# Nanobody variants against a DUF4180 domain-containing protein from Nannocystis

Target sequence: MTAPQLRQIGATQILVLPDTGPSIGTVDDAIQLIGDASGSGADTVVIPVARLHSDFLVLRTRMAGEFTQKFVIYQRRLVLLGDLSLALIDSDALRDYVREANRGDSVWFFADWPELERRLAGDPG

Starting nanobody, numbered sequentially along the chain: QVQLQESGGGLVQAGGSLRLSCAASGSISSLDDMGWYRQAPGKEREFVAGIILGSFTKYADSVKGRFTISRDNAKNTVYLQMNSLKPEDTAVYYCAVKGNYFGASYIGNEGSVDYWGQGTQVTVSS

Predicted structure:
Amino acid sequence: MTAPQLRQIGATQILVLPDTGPSIGTVDDAIQLIGDASGSGADTVVIPVARLHSDFLVLRTRMAGEFTQKFVIYQRRLVLLGDLSLALIDSDALRDYVREANRGDSVWFFADWPELERRLAGDPG
Amino acid sequence: QVQLQESGGGLVQAGGSLRLSCAASGSISSLDDMGWYRQAPGKEREFVAGIILGSFTKYADSVKGRFTISRDNAKNTVYLQMNSLKPEDTAVYYCAVKGNYFGASYIGNEGSVDYWGQGTQVTVSS
Repeated sequence: MTAPQLRQIGATQILVLPDTGPSIGTVDDAIQLIGDASGSGADTVVIPVARLHSDFLVLRTRMAGEFTQKFVIYQRRLVLLGDLSLALIDSDALRDYVREANRGDSVWFFADWPELERRLAGDPG
Repeated sequence: QVQLQESGGGLVQAGGSLRLSCAASGSISSLDDMGWYRQAPGKEREFVAGIILGSFTKYADSVKGRFTISRDNAKNTVYLQMNSLKPEDTAVYYCAVKGNYFGASYIGNEGSVDYWGQGTQVTVSS
């Protein structure tokens, strides 16, 4: 049995979701996670890619856009963590989306935890 | 412009290991993907391994489990660790990089490669 965990990297407080559990992708899911983060003092939520609804990264469904918009509106950082290689190979649009998201500070996509650590340790100068 | 310098090729016995390096210079902060292709005599050049958007790895099925790609961002260098080498791995290995521009496909589509290294020979004796 695993539950969300609080972790800290430097000054960043992170709510980390477990690898297993119900699929995540709806606006209601986003609002719940933002509330959980706020109640825990976390400014960042990490969601394993394995938890995402199968349509989440299919950009024409608008699921990712609507979900991530809530994090931007409520000023919480979203990190999607896990292997996206197959999805990125299959979709140039997703590739452009991920590239642009990672250039900002609100929504990040990384393959593993060490990459997240490096990003948070680096000065976004 | 991006310039690429490969190293690490050579002759090795089957079962052995080699580590290839590719150092990138120039406008390297604008790179999306870095990776490796190879071309055996009389064959088409084929994708070997790549790091997609600086983070996500992809391997050709023929090398998965034996080859590991990695990147040292501070040195702008990509590495290919090749273990358990076989004679069929004999080829010229090319470093490949792709710039970060809108609409570009991933590095495994050969037409999307923007910059190529000169190649380094790997020969695996039986």

All structures and binding effects described here came from computation, not from measurement.

## G108L

The first mutant replaced Gly108, a CDR3 residue of the binder with no steady target contact. Here is what G108L did in the prediction: it lowered affinity sharply. No reliable complex emerged, so the starting design remained the current lead. The contacts offered no explanation, though the loop may have needed glycine's small size or backbone freedom.

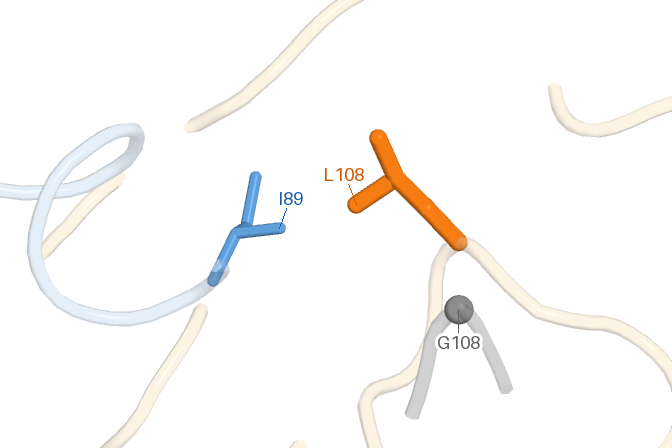
G108L near the target's Ile89, with the old side chain in gray, the new one in orange and target residues in blue. Throughout, dashed lines are the polar contacts of just the one model drawn; only those that persist from model to model count as bonds in the text.

## D32Y/S55K/N100W

In the binder, Asp32 of CDR1 formed salt bridges with the target's Arg95 and Arg99. Ser55 of CDR2 hydrogen-bonded to target Glu115 and the Ala111 backbone, and Asn100 of CDR3 rested against target Arg99.

Once these replacements were made, the binder was predicted to bind far more loosely. It could not be placed with confidence and was dropped. Lost charge pairing and added bulk were both plausible causes, but no single replacement could be blamed.

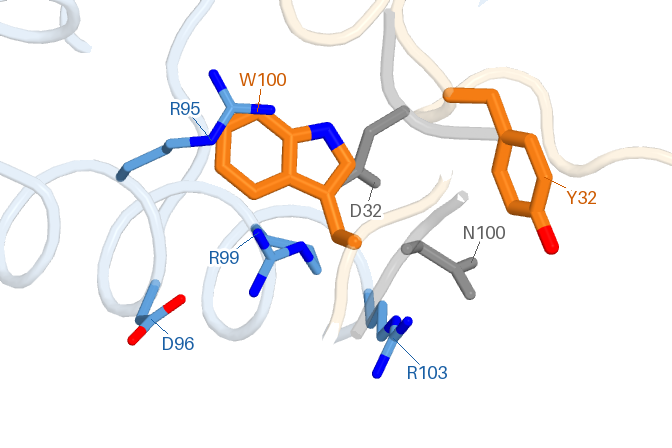
N100W and D32Y laid onto the earlier design's pose, with target Arg95, Asp96, Arg99 and Arg103.

## Y106H

The binder's Tyr106, in CDR3, packed against the target's Ile89. With Y106H, the modelled grip on the target was much worse. The mutant had no dependable pose, and the starting design stayed. In this setting, the smaller, more polar histidine may have been a poor partner for a hydrophobic isoleucine.

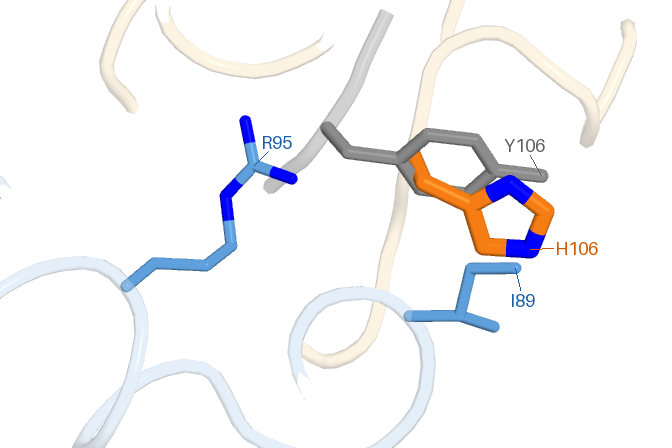
Y106H beside target Ile89 and Arg95.

## T57S/K58L/A104G

In the binder's CDR2, Thr57 grazed the target's Ser85 and Lys58 lay against its Ile89. Ala104, in CDR3, brushed target Asp92 and Arg95. The computed effect of T57S/K58L/A104G on binding was favorable, and this mutant became the current lead.

Ser57 and Leu58 touched Ser85 and Ile89 only lightly, but the Gly104 backbone hydrogen-bonded to Arg95, and binder Tyr106 now packed on that arginine too. In exchange, binder Asp32 and Asp33 lost their salt bridges to Arg95, and binder Ile52 left Ile89. Removing the alanine methyl may have let CDR3 settle closer to the target helix, although its share of the gain was not isolated.

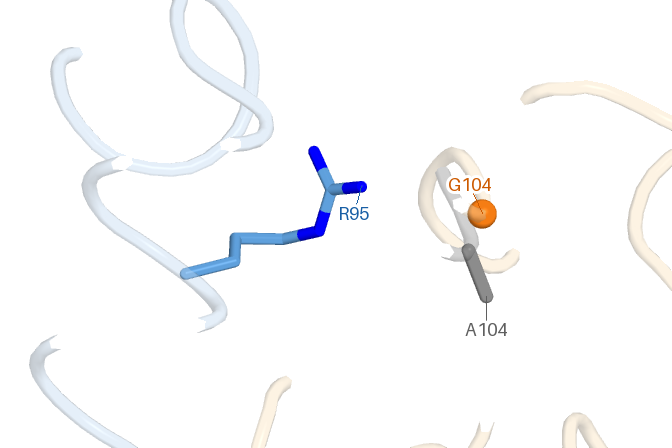
A104G beside target Arg95.

## K98D

The binder's Lys98, in CDR3, sat near the target's Arg99, a pairing of like charges. For K98D, the predicted outcome was a loss of affinity, and the lysine was kept.

Asp98 found no stable target partner. Binder Asp33 took over the Arg99 salt bridge from Asp32, and binder Tyr101 packed against that arginine. Reversing the charge thus created no ion pair of its own, and the lysine may have been helping to organize the binder's loops.

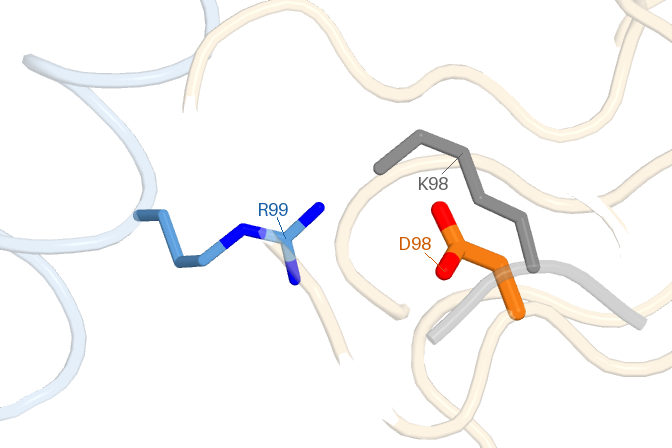
K98D near target Arg99.

## L58D/Y101M/S105L

All three binder residues made only glancing contacts: Leu58 with the target's Ile89, and Tyr101 and Ser105 of CDR3 with its Arg99 and Arg95, respectively. Following L58D/Y101M/S105L, the target was expected to be bound less well than by the current lead, which was retained.

Asp58 packed on Ile89, Met101 had no lasting contact, and Leu105 skimmed target Asp92. Binder Asp32 and Asp33 regained their bridges to Arg95 and Ile52 met target Ser85, but Gly104 and Tyr106 lost their hold on Arg95. A carboxylate against isoleucine, or extra bulk at 105, could have outweighed the recovered bridges.

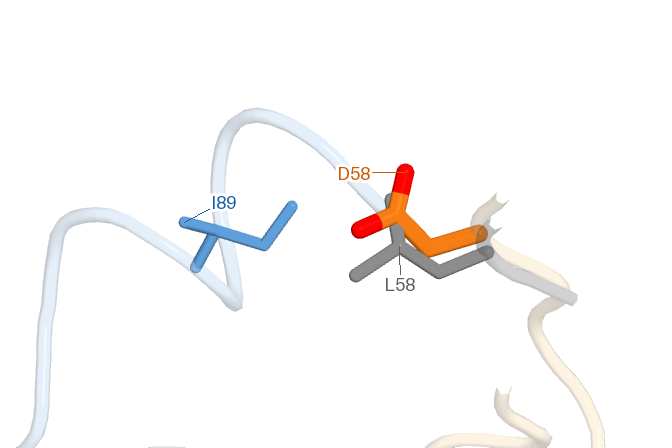
L58D beside target Ile89.

## D32I/L53Q/F102W

The binder's Asp32 packed and paired with target Arg99. Its Leu53, in CDR2, nestled among target Leu88, Arg95, Val98 and Arg99, while its Phe102, in CDR3, lay on target Asp96 and Glu100. Together, these replacements lowered predicted affinity, and none was carried forward.

Ile32 still touched Arg99 but could not form a salt bridge. Gln53 traded the leucine's packing for a hydrogen bond to the Arg95 backbone, and Trp102 only grazed Arg99. One polar contact was probably poor compensation for the lost ion pair and hydrophobic burial.

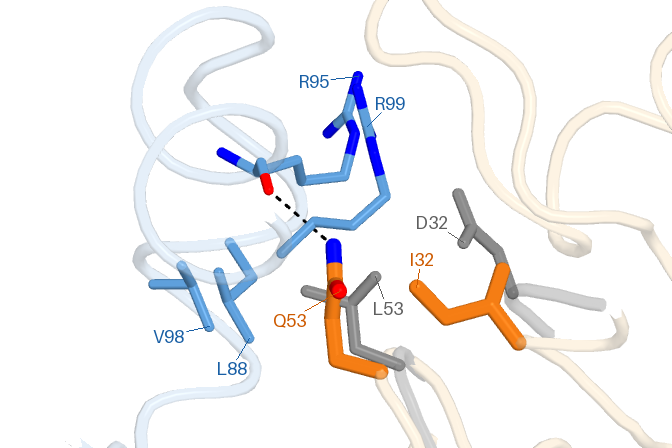
L53Q and D32I with target Leu88, Arg95, Val98 and Arg99.

## Y106H on the T57S/K58L/A104G background

In the current lead, binder Tyr106 packed against both Ile89 and Arg95 of the target. Once Y106H was introduced here, the binder was predicted to bind more tightly, and it became the current lead.

His106 kept the Ile89 contact but released Arg95. The binder's Gly104 lost its hydrogen bond to that arginine, while Asp32 and Asp33 bridged to it again and Lys98 now lay near it instead of Arg99. The smaller ring may have freed Arg95 to pair with CDR1. Since the same replacement had fared very badly in the starting design, its value evidently depended on the residues at 57, 58 or 104.

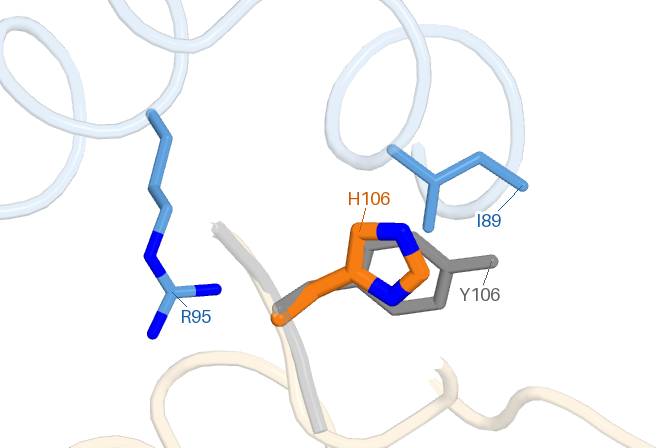
Y106H with target Ile89 and Arg95.

## L53V/G54T/F56Y

All three sites lay in the binder's CDR2. Leu53 packed on target Leu88, Arg95 and Val98, and Gly54 brushed target Glu115. Phe56 filled a largely hydrophobic patch formed by target Asp83, Leu84, Ser85, Leu88, Phe109, Phe110 and Ala111. With L53V/G54T/F56Y, the computed grip was worse, so the current lead stood.

Tyr56 kept the same neighbors, Val53 added Arg99, and Thr54 hydrogen-bonded to target Asn102 and packed on Phe110. The pose shifted, however. Binder Ser55 now packed on Glu115 and the binder's Asn100 backbone reached target Arg103, but Asp32 and Asp33 lost their salt bridges to the arginines. The new contacts apparently did not repay that loss.

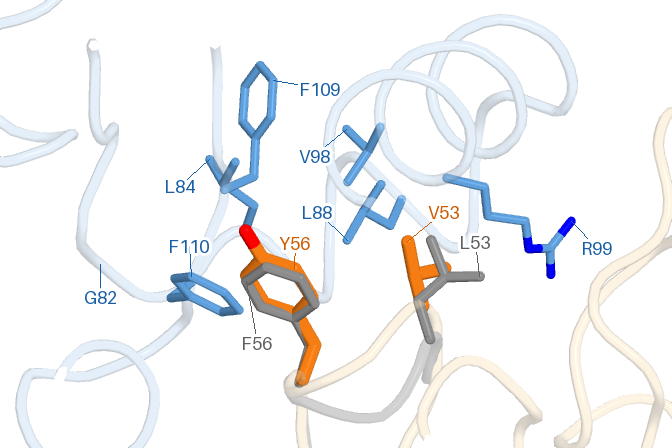
F56Y and L53V with target Leu84, Leu88, Val98, Arg99, Phe109 and Phe110.

## G99L/F102Y/S105G

In the binder's CDR3, neither Gly99 nor Phe102 now had a persistent target contact, while the Ser105 backbone hydrogen-bonded to target Arg95. The predicted effect of G99L/F102Y/S105G was favorable, making this mutant the current lead.

Leu99 and Tyr102 likewise had no steady partner, but the Gly105 backbone bonded to target Asp92 as well as Arg95. Glycine may have let the main chain approach the helix more closely, though the other replacements could have helped by shaping the loop.

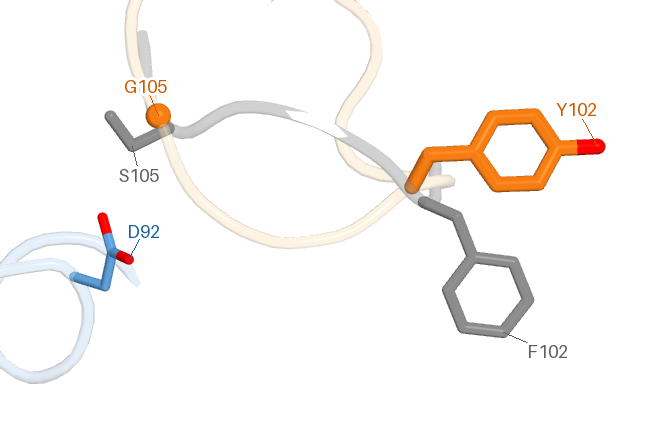
S105G and F102Y, with target Asp92.

## G105W

This mutant changed only binder Gly105, whose backbone bonded to target Asp92 and Arg95. For G105W, the predicted outcome was a large loss of affinity, and glycine was retained.

Trp105 made neither hydrogen bond and merely brushed Arg95, and binder Asp32 stopped packing against that arginine. The bulky indole most likely held the loop away from the helix.

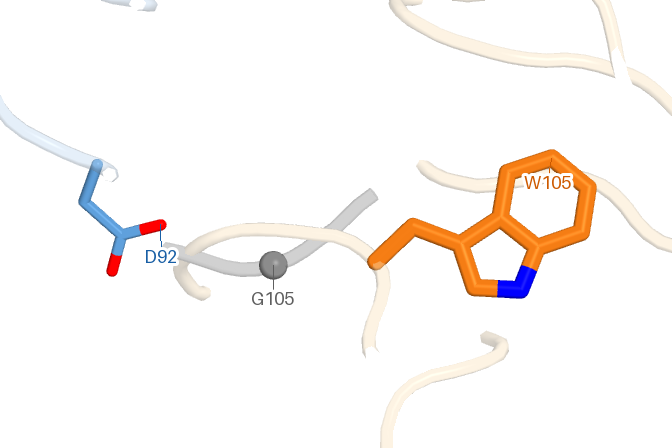
G105W beside target Asp92.

## K98W

The binder's Lys98 now lay close to the like-charged target Arg95. Following K98W, the target was expected to be bound far less well than by the current lead. No trustworthy pose was found, and the mutant was discarded. With both aspartate and tryptophan faring worse, a structural role for the lysine seemed plausible, though its target contacts did not reveal one.

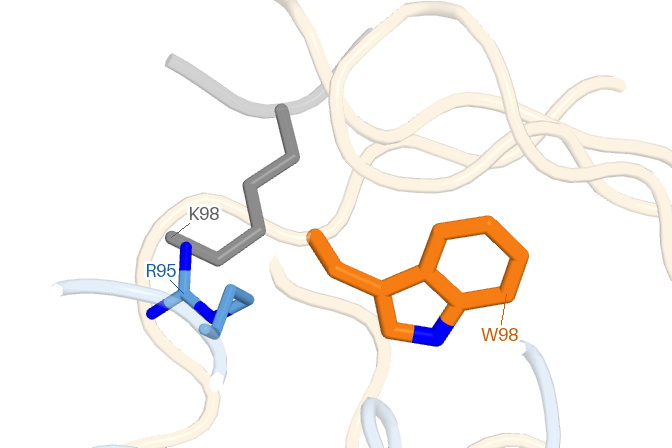
K98W near target Arg95.

## D32I/N100S/G105Y

Binder Asp32 bridged to target Arg95 and Arg99, binder Asn100 leaned on Arg99, and the Gly105 backbone bonded to target Asp92 and Arg95. In the prediction, this combination lowered affinity severely. It gave no convincing complex and was set aside. An aromatic at 105 echoed G105W, but losing the charge at 32 or shortening residue 100 could also have contributed.

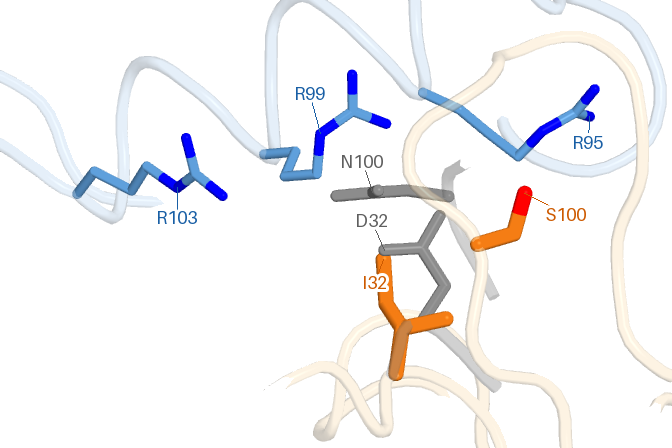
D32I and N100S with target Arg95, Arg99 and Arg103.

## D32N/L53V/S57E

Here the binder's Asp32 paired with target Arg95 and Arg99, its Leu53 packed on target Leu88, Arg95 and Val98, and its Ser57 backbone hydrogen-bonded to target Ser85. Once all three were replaced, modelled binding was much looser, and the current lead was unchanged.

Asn32 had no steady contact, Val53 added Arg99, and Glu57 only skimmed Ser85. Binder Asp33 lost its salt bridge, Ser55 its bond to Ala111, and Phe56 its contact with Ser85, against new packing by Ser55, Tyr102 and His106. Because asparagine is nearly the size of aspartate, its disengagement suggested that charge mattered at 32.

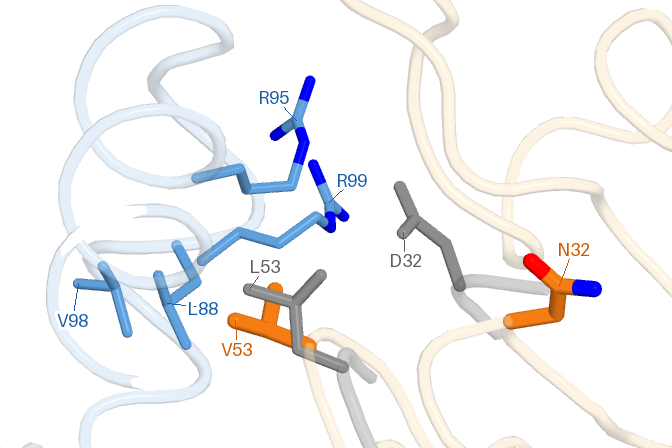
L53V and D32N with target Leu88, Arg95, Val98 and Arg99.

## D33P/F56M/N100D

The binder's Asp33 formed a salt bridge with target Arg95, its Phe56 occupied the patch around target Leu88 and Phe109, and its Asn100 touched target Arg99. With D33P/F56M/N100D, the predicted grip was far worse. No pose could be assigned reliably, and the mutant was not kept. Proline removed a charge and may have distorted CDR1, while flexible methionine may have filled the patch less well than a flat ring.

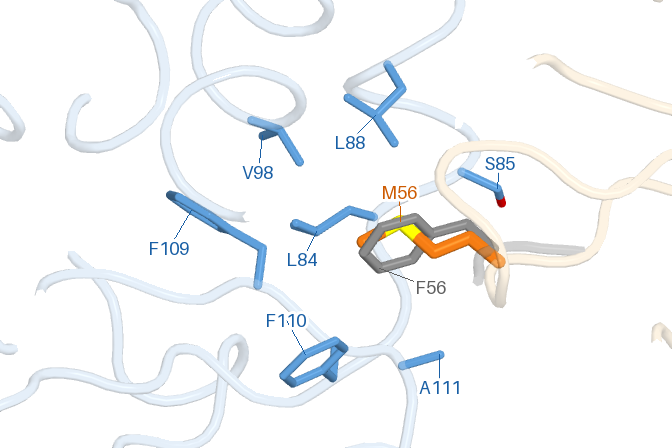
F56M laid onto the earlier design's pose, with target Leu84, Leu88, Phe109, Phe110 and Ala111.

## L53Y/L58W/G105D

Binder Leu53 sat against target Leu88, Arg95 and Val98, binder Leu58 packed on target Ile89, and the Gly105 backbone bonded to target Asp92 and Arg95. The computed effect of L53Y/L58W/G105D was strongly detrimental. The complex could not be modelled confidently, and the current lead stayed. The larger rings may have crowded the interface, and Asp105 may have been repelled by Asp92.

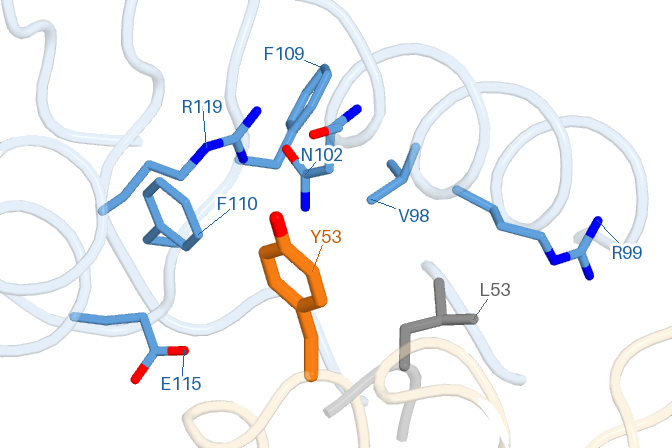
L53Y laid onto the earlier design's pose, with target Val98, Arg99, Asn102, Phe109 and Phe110.

## What this target wants from a binder

The best design carried T57S/K58L/G99L/F102Y/A104G/S105G/Y106H. It had a confidently modelled interface and was predicted to bind far better than the starting nanobody.

Final sequence: QVQLQESGGGLVQAGGSLRLSCAASGSISSLDDMGWYRQAPGKEREFVAGIILGSFSLYADSVKGRFTISRDNAKNTVYLQMNSLKPEDTAVYYCAVKLNYYGGGHIGNEGSVDYWGQGTQVTVSS

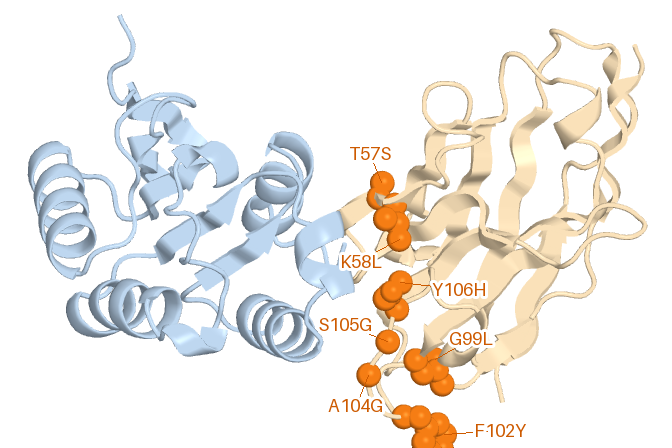
The final complex, with the target pale blue, the binder pale orange and side chains that differ from the start as orange spheres.

The predictions favored a hydrophobic CDR2 anchor, with Phe56 against the target's Leu84, Leu88, Phe109 and Phe110, and Leu53 against its Leu88 and Val98. Alongside, small, polar Ser55 and the Ser57 backbone hydrogen-bonded to target Ala111 and Ser85. The target's Arg95 and Arg99 were best met by acidic Asp32 and Asp33 in CDR1, with Asn100 resting on Arg99. Most of these preferences came from combined replacements, so their individual weights remained uncertain.

In CDR3, the predictions favored glycines at 104 and 105, with the Gly105 backbone bonding to target Asp92 and Arg95. Binder Leu58 and His106 covered target Ile89, but histidine helped only once T57S/K58L/A104G was in place.

The predictions argued against bulk at binder positions 105 and 108, against removing the CDR1 charges, and against exchanging Lys98 for aspartate or tryptophan, however unpromising that lysine looked beside an arginine.